Student: The target is a DUF211 domain-containing protein from a Micrarchaeota archaeon: MEDVRVRKIVLDVLKPMEPSILEVARNITALEGVDGVYIDLLEIDKKVENVKIAVRGKNLSYFEINQVIESTGATIHSIDHAYTVREGTPRYEGFD

The starting nanobody, numbered sequentially along its chain, is: EVQLVESGGGLVQAGGSLRLSCAASGFTVGTYNIYWYRQAPGKEREWVAAIFSTDITFYADSVKGRFTISRDNSKNTVYLQMNSLKPEDTAVYYCNVVRRTGSFTADEYWGQGTQVTVSS

Folding the sequences together gives this model.
Amino acid sequence: MEDVRVRKIVLDVLKPMEPSILEVARNITALEGVDGVYIDLLEIDKKVENVKIAVRGKNLSYFEINQVIESTGATIHSIDHAYTVREGTPRYEGFD
Amino acid sequence: EVQLVESGGGLVQAGGSLRLSCAASGFTVGTYNIYWYRQAPGKEREWVAAIFSTDITFYADSVKGRFTISRDNSKNTVYLQMNSLKPEDTAVYYCNVVRRTGSFTADEYWGQGTQVTVSS
Repeated sequence: MEDVRVRKIVLDVLKPMEPSILEVARNITALEGVDGVYIDLLEIDKKVENVKIAVRGKNLSYFEINQVIESTGATIHSIDHAYTVREGTPRYEGFD
Repeated sequence: EVQLVESGGGLVQAGGSLRLSCAASGFTVGTYNIYWYRQAPGKEREWVAAIFSTDITFYADSVKGRFTISRDNSKNTVYLQMNSLKPEDTAVYYCNVVRRTGSFTADEYWGQGTQVTVSS
């Protein structure tokens, strides 16, 4: 259990119009252990946006990522993709 | 032992100012991300502001331009300067830290809260 690392997660998120996806990406990227964030805007409703948020890093914390997302007023609907490895496992490019 | 103690709340007229303090013990505030939340009666707790260990700051849209979060590492304390207060800002204000303990585990700490009441 404790030697397992989260390298990537992809989240389906419903967020308010503010802050922008640019600011949300900045906020998540500011977390220690995050190497990169990609946000894809899937759909705009009148007051909400449905986005896909992909987070990559060497040792991601779902708790901290969720805290940043919830601080924007957003809600995670689902974890659509997860990539975990055992500590010390070489990185496999094809799994991303 | 990790503790967070909020202070500085009180009763203030609309348009006034207050400075809240979150004094930490058992950890160094400069090495963690510290959040302010608030909760009004009958409402869900909502995020207000955050200061990260990298000194990057974030604010909820409802408080941008009026509230400022800061940190004094010598006093191991985080502050929330609240200006141009509105009745809608009335709430109990909490500070919060999450300390990672493993890949899938973390300890979450909250203070007891400090009441802010803004009269119209």

Tutor: All structures and effects on binding here come from a model's assessment of the interface, not from measurement.

Student: The first trial is F52L+V98Q. The binder's F52, in CDR2, rests against target A30 and L31, while V98 in CDR3 grazes target Q67. Harmful or helpful?

Tutor: Harmful, by prediction. The model cannot place the variant reliably. Leucine may cover that nonpolar helix end less well than a ring, though glutamine could also be responsible.

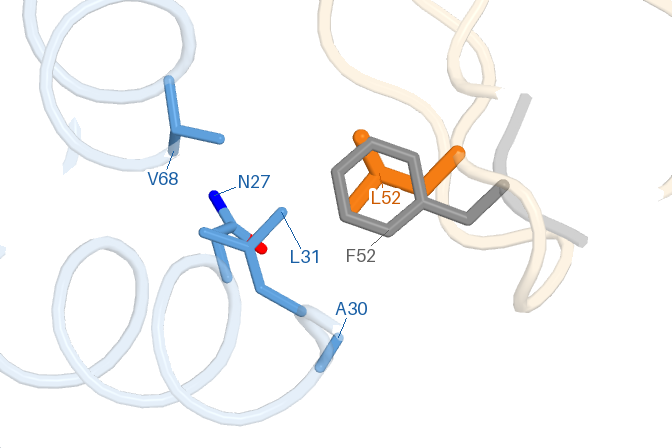
F52L near target A30, L31 and V68, with the old side chain gray, the new one orange and target residues blue. Dashes in these pictures mark polar contacts in a single prediction; the text goes by what most predictions agree on, which may be fewer bonds.

Student: Next is Y35R+R100Y. Y35 in CDR1 leans on target Q67. R100 in CDR3 hydrogen-bonds to the target backbone at N59 and L60 and lies along N59 and S61. Is this predicted to be the better binder?

Tutor: No, predicted worse, with no dependable pose. Arginine offers several hydrogen-bond donors to a loop's backbone oxygens, which tyrosine probably cannot match.

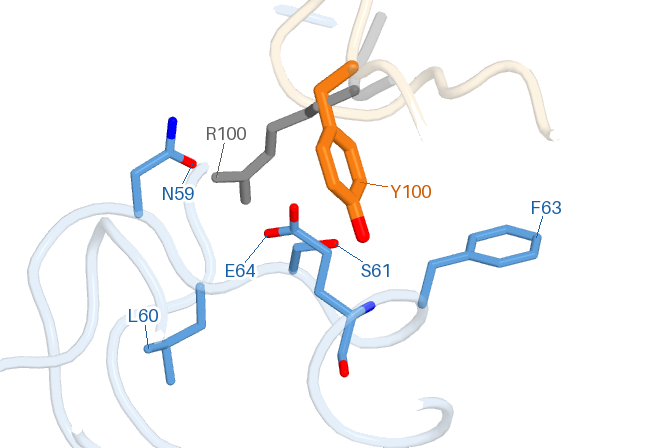
R100Y overlaid on the earlier pose, near target N59, L60 and S61.

Student: F58H+R100W changes that arginine along with CDR2's F58, which sits against target N27. Is it an improvement over the current lead, still the starting design?

Tutor: No, a predicted step backward, and its placement is uncertain. Tryptophan may be a poor substitute at that loop too, but the more polar histidine clouds the comparison.

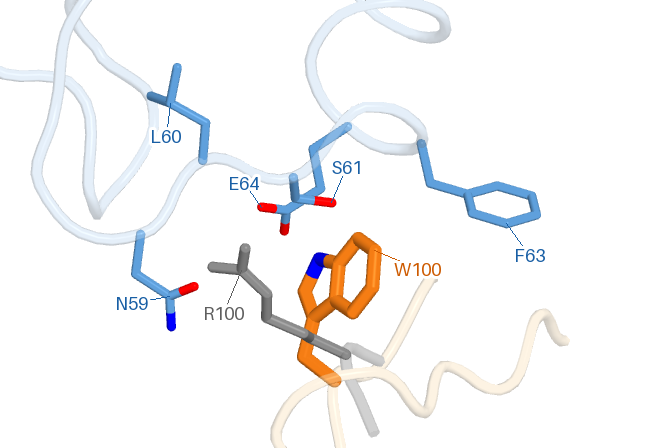
R100W overlaid on the earlier pose, near target N59, L60 and S61.

Student: In T57I+S103T, CDR2's T57 has no lasting contact, and CDR3's S103 brushes target V4, R5, N59 and L60. Keep, cut, or indifferent?

Tutor: Cut; predicted binding worsens, and no clear pose emerges. Threonine's extra methyl might crowd that spot, but the contacts offer little explanation.

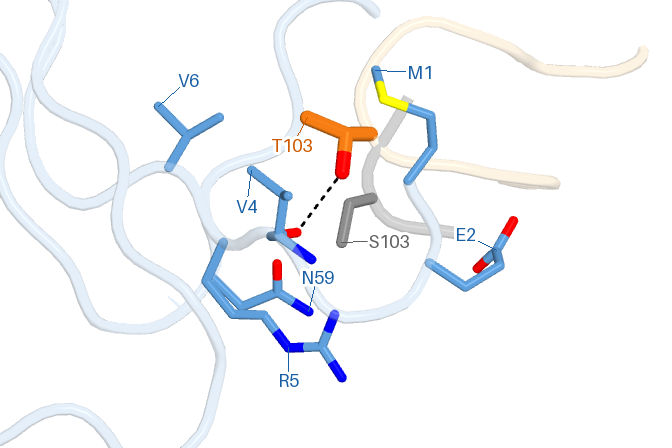
S103T near target V4, R5, V6 and N59.

Student: F58I+G102S replaces the ring beside target N27 and a CDR3 glycine with no regular contact. Does it enhance binding?

Tutor: Yes, predicted binding improves, making this the current lead. I58 still meets N27, and S102 skims target E2. The binder's S53 gains a hydrogen bond to target E32, while T54 settles against E32 and bonds to the backbone of A30. R100 loses its packing against N59. A smaller residue at 58 may let CDR2 sit closer, though neither replacement is tested alone.

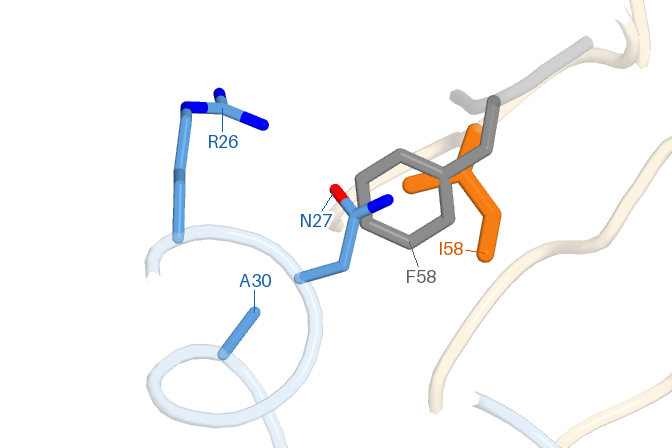
F58I near target R26, N27 and A30.

Student: On that lead comes V98K+T105S. V98 lightly touches target F63 and Q67, and CDR3's T105 has no consistent partner. Does binding get worse or better?

Tutor: Worse, the model suggests. K98 lies against F63 and the binder shifts. I58 now meets target Q67 and V68, and the binder's K64 bonds to the backbone of S71. However, Y35 and Y37 lose Q67, and S53 loses E32. S105 still has no partner, so the long lysine is the likelier disturbance.

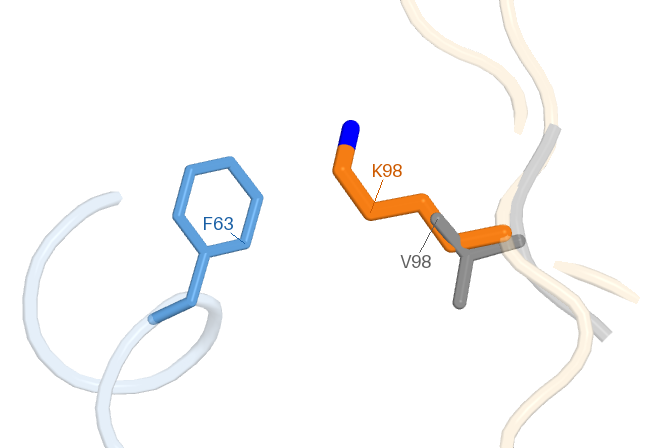
V98K beside target F63, with the old binder overlaid on the new pose.

Student: I58N+S102G alters the residues that touch target N27 and, faintly, E2. Harmful or helpful?

Tutor: Very harmful, by prediction, with no reliable placement. Restoring G102 makes this the starting design with asparagine at 58. Since the start does have a defined pose, position 58 seems to need a nonpolar side chain, even opposite polar N27.

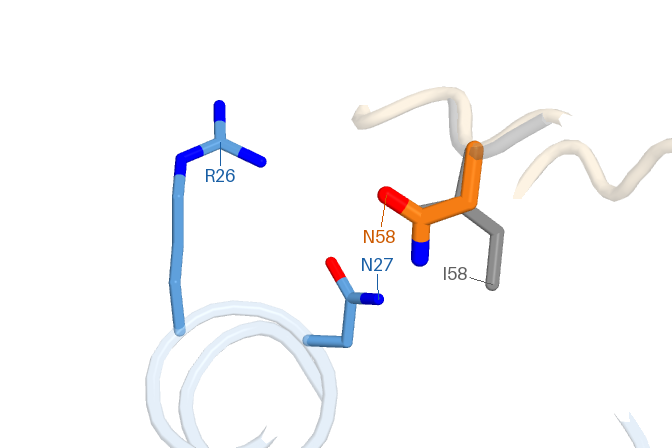
I58N overlaid on the earlier pose, near target R26 and N27.

Student: Now S103A+T105S. In the current lead, S103 hydrogen-bonds to target E2 through both side chain and backbone, contacts V6, and has a backbone bond with Y62. T105 remains without a partner. Is this predicted to be the better binder?

Tutor: Yes, predicted better, and both replacements carry forward. A103 just brushes target V4, and S105 brushes F63. Losing hydrogen bonds while improving is hard to explain from contacts, though a small nonpolar residue may suit the neighboring valines. T105S appears in both a loss and a gain, so its contribution is unclear.

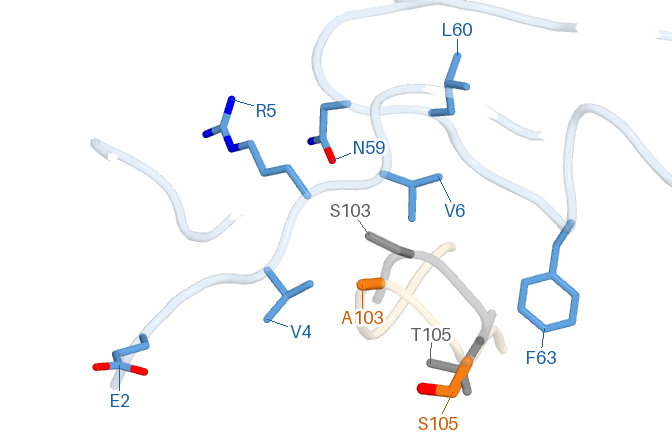
S103A+T105S near target E2, V4, V6 and F63.

Student: Y35V+I58N changes the binder's contacts with target Q67 and N27. Is it an improvement over the current lead?

Tutor: No, a large predicted step backward, without a trustworthy pose. Asparagine at 58 is already suspect, and valine probably lacks tyrosine's reach toward Q67.

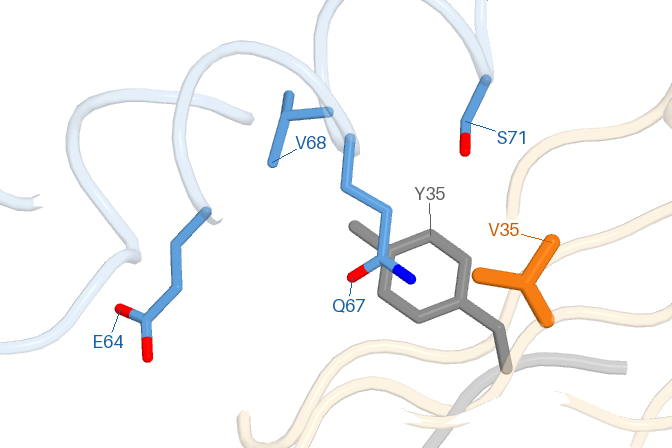
Y35V near target E64, Q67, V68 and S71.

Student: Take T54L+S105L. T54 bonds to the target's A30 backbone and rests on E32, while S105 grazes F63. Keep, cut, or indifferent?

Tutor: Cut; predicted binding worsens sharply, and the pose is unresolved. Leucine has no hydroxyl to offer a backbone oxygen, which may matter at 54. Added bulk at 105 could also hurt.

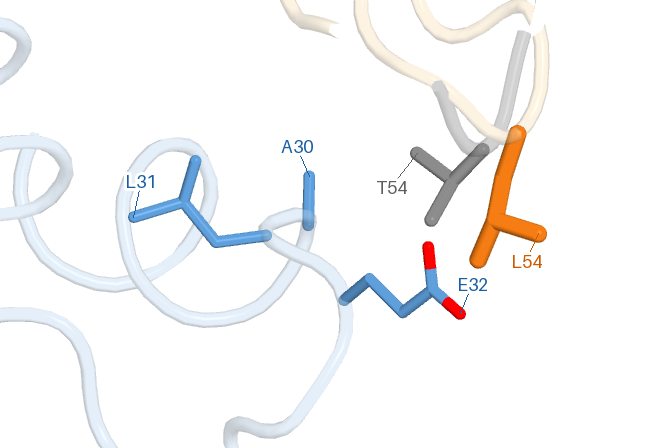
T54L overlaid on the earlier pose, near target A30, L31 and E32.

Student: In I56T+T101V, CDR2's I56 sits against target A30, and CDR3's T101 has no stable contact. Does it enhance binding?

Tutor: Yes, the prediction improves, and this becomes the current lead. T56 keeps the A30 contact, V101 still has no partner, and R100 regains its packing against target N59. Threonine preserves a branched shape with less bulk, and valine might help position the neighboring arginine. The credit cannot be divided.

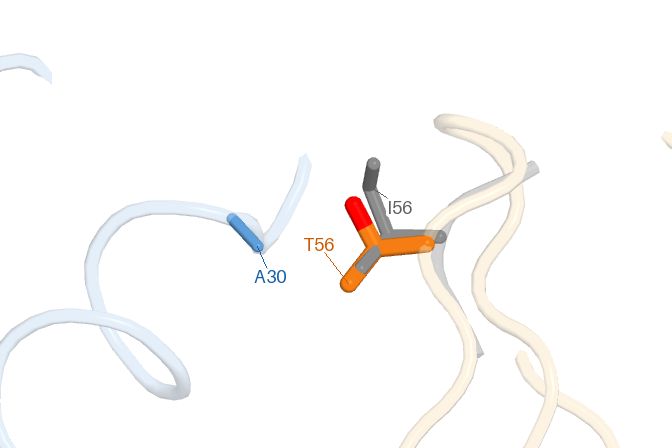
I56T beside target A30.

Student: Next is F52L+I58F. F52 now covers target A30, L31 and V68, and I58 meets N27. Does binding get worse or better?

Tutor: Much worse, the model expects, and it finds no convincing pose. The pair shrinks the side chain over a hydrophobic patch and undoes part of an earlier gain. Either could spoil CDR2's fit.

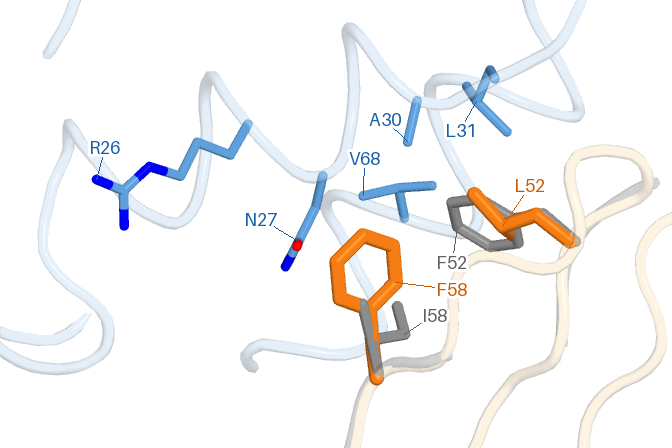
F52L+I58F overlaid on the earlier pose, near target N27, A30, L31 and V68.

Student: Y35S+T56M replaces the residues against target Q67 and A30. Harmful or helpful?

Tutor: Strongly harmful, by prediction, with the binder's position left in doubt. Serine would leave much of the tyrosine's space empty, while methionine may be too long for a site that accepts threonine or isoleucine.

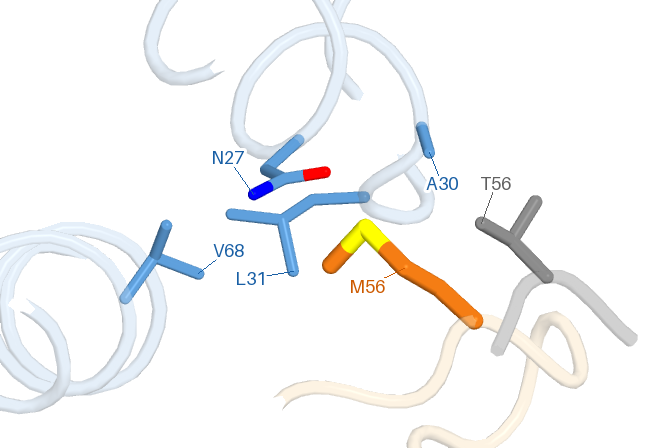
T56M near target N27, A30, L31 and V68.

Student: In V98A+A106P, V98 skims target F63 and Q67, and CDR3's A106 rests on F63. Is this predicted to be the better binder?

Tutor: No, predicted far worse, and no firm pose results. Proline restricts the backbone and may bend the loop away from F63, while alanine at 98 could remove support.

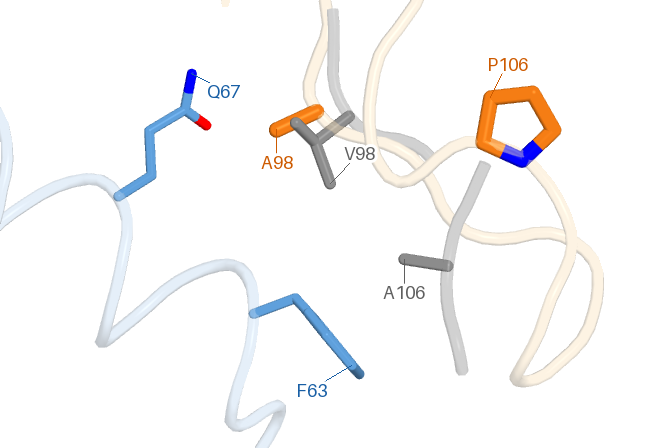
V98A+A106P overlaid on the earlier pose, near target F63 and Q67.

Student: Y35Q+A103P changes the tyrosine at target Q67 and the alanine lightly touching V4, V6, L60 and Y62. Is it an improvement over the current lead?

Tutor: No, a major predicted setback, with uncertain docking. Glutamine can hydrogen-bond but lacks a broad ring face, and proline may distort CDR3 beside the target's strand.

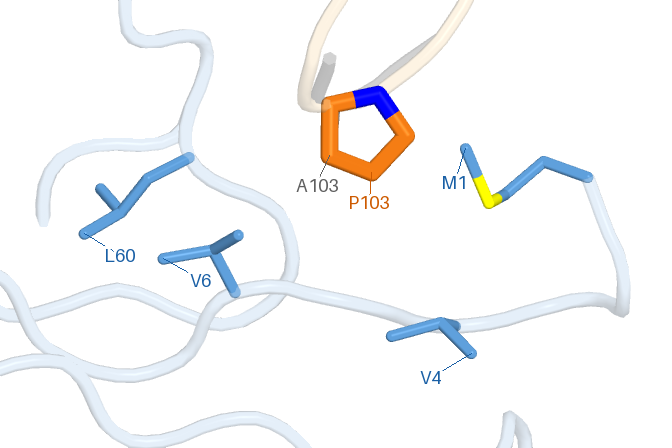
A103P overlaid on the earlier pose, near target V4, V6 and L60.

Student: For S53T+E108D, S53 hydrogen-bonds to target E32, and CDR3's E108 makes no persistent contact. Keep, cut, or indifferent?

Tutor: Cut; predicted binding falls steeply, and the model cannot settle on a pose. Both replacements are conservative, so the cause is unclear. Threonine's methyl might turn its hydroxyl away from E32.

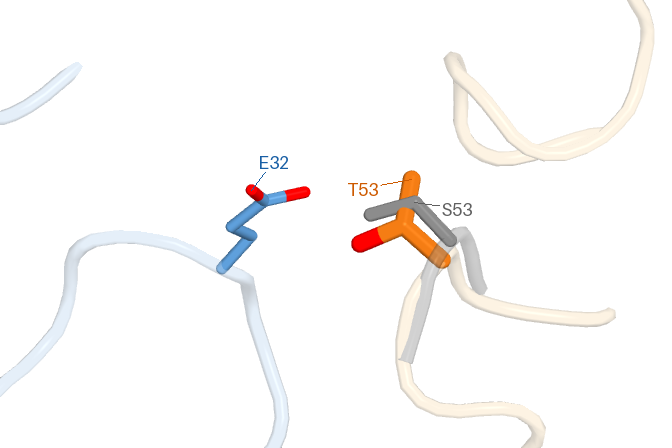
S53T overlaid on the earlier pose, beside target E32.

Student: F52W+I58Y changes the residue over target A30, L31 and V68, and the one against N27. Does it enhance binding?

Tutor: No, it greatly reduces predicted binding and leaves no credible pose. Enlarging both side chains may hold CDR2 away from the target helix.

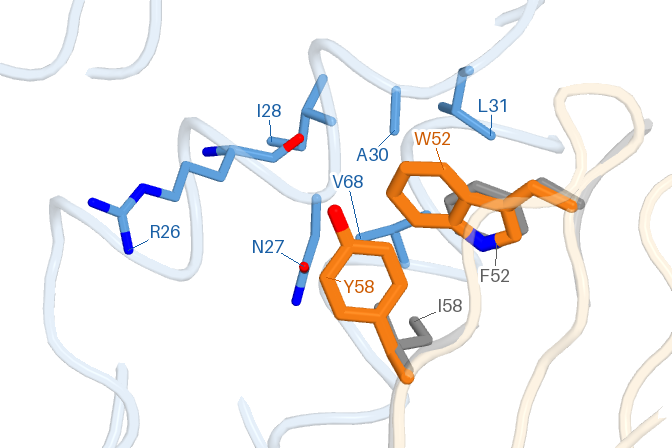
F52W+I58Y overlaid on the earlier pose, near target N27, A30, L31 and V68.

Student: F52L+R100Y alters that same phenylalanine, plus the arginine that bonds to target N59 and the N59 and L60 backbone while lying along N59 and S61. Does binding get worse or better?

Tutor: Far worse, in the prediction, with no secure placement. Each replacement also appears in earlier losses. This pair plausibly weakens both a hydrophobic contact and a polar anchor.

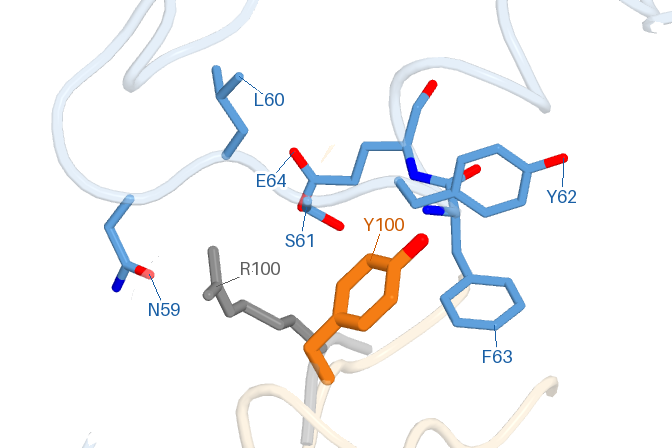
R100Y overlaid on the earlier pose, near target N59, L60 and S61.

Student: Y35F+F52W changes the rings against target Q67 and the A30, L31 and V68 patch. Harmful or helpful?

Tutor: Severely harmful, by prediction, and the pose is again doubtful. Position 35 loses only a hydroxyl, so an oversized tryptophan is a reasonable suspect, but the hydroxyl may matter too.

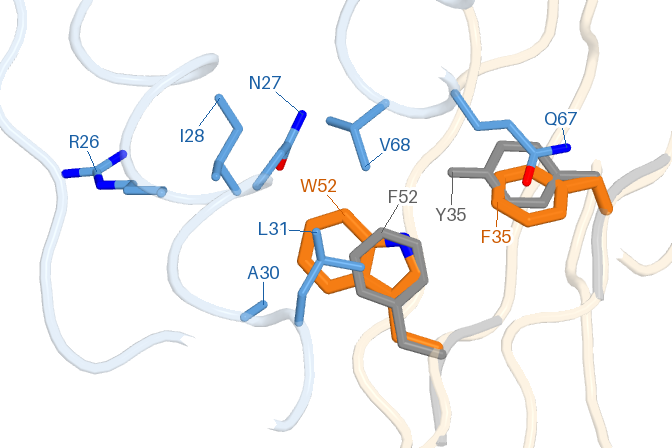
Y35F+F52W overlaid on the earlier pose, near target A30, L31, Q67 and V68.

Student: Which design is best overall?

Tutor: The one carrying I56T+F58I+T101V+G102S+S103A+T105S. It is predicted to bind far better than the start, with moderate confidence in its interface: EVQLVESGGGLVQAGGSLRLSCAASGFTVGTYNIYWYRQAPGKEREWVAAIFSTDTTIYADSVKGRFTISRDNSKNTVYLQMNSLKPEDTAVYYCNVVRRVSAFSADEYWGQGTQVTVSS

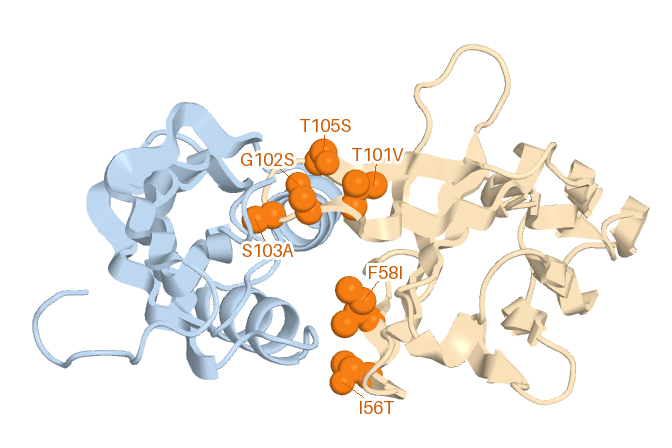
The final complex, with the target pale blue, the binder pale orange and side chains that differ from the start as orange spheres.

Student: What does this target want from a binder?

Tutor: The predictions favor a closely fitted CDR2: phenylalanine at 52 over target A30, L31 and V68, isoleucine at 58 against N27, and compact threonine at 56 against A30. Small hydroxyl residues at 53 and 54 engage target E32 and the A30 backbone.

On the other helix, target Q67 takes a ring contact from the binder's Y35 and hydrogen bonds from Y37 and N96, while W47 covers target S71 and A106 meets F63. The binder's R100 holds the target loop from N59 to S61, F104 covers target V4 and V6, and K64 forms a salt bridge with target E23. The binder's D61 remains near like-charged target E18. Of these binder positions, 37, 47, 61, 64, 96 and 104 are never varied, so their roles rest on the modelled structure alone.

The predictions disfavor replacing Y35 or R100, resizing F52, putting polar or aromatic residues at 58, lengthening 54, 56 or 98, and adding proline at 103 or 106. Because replacements come in pairs, these are patterns rather than verdicts on single residues. The gains favor modest changes around the main contacts, with those contacts kept in place.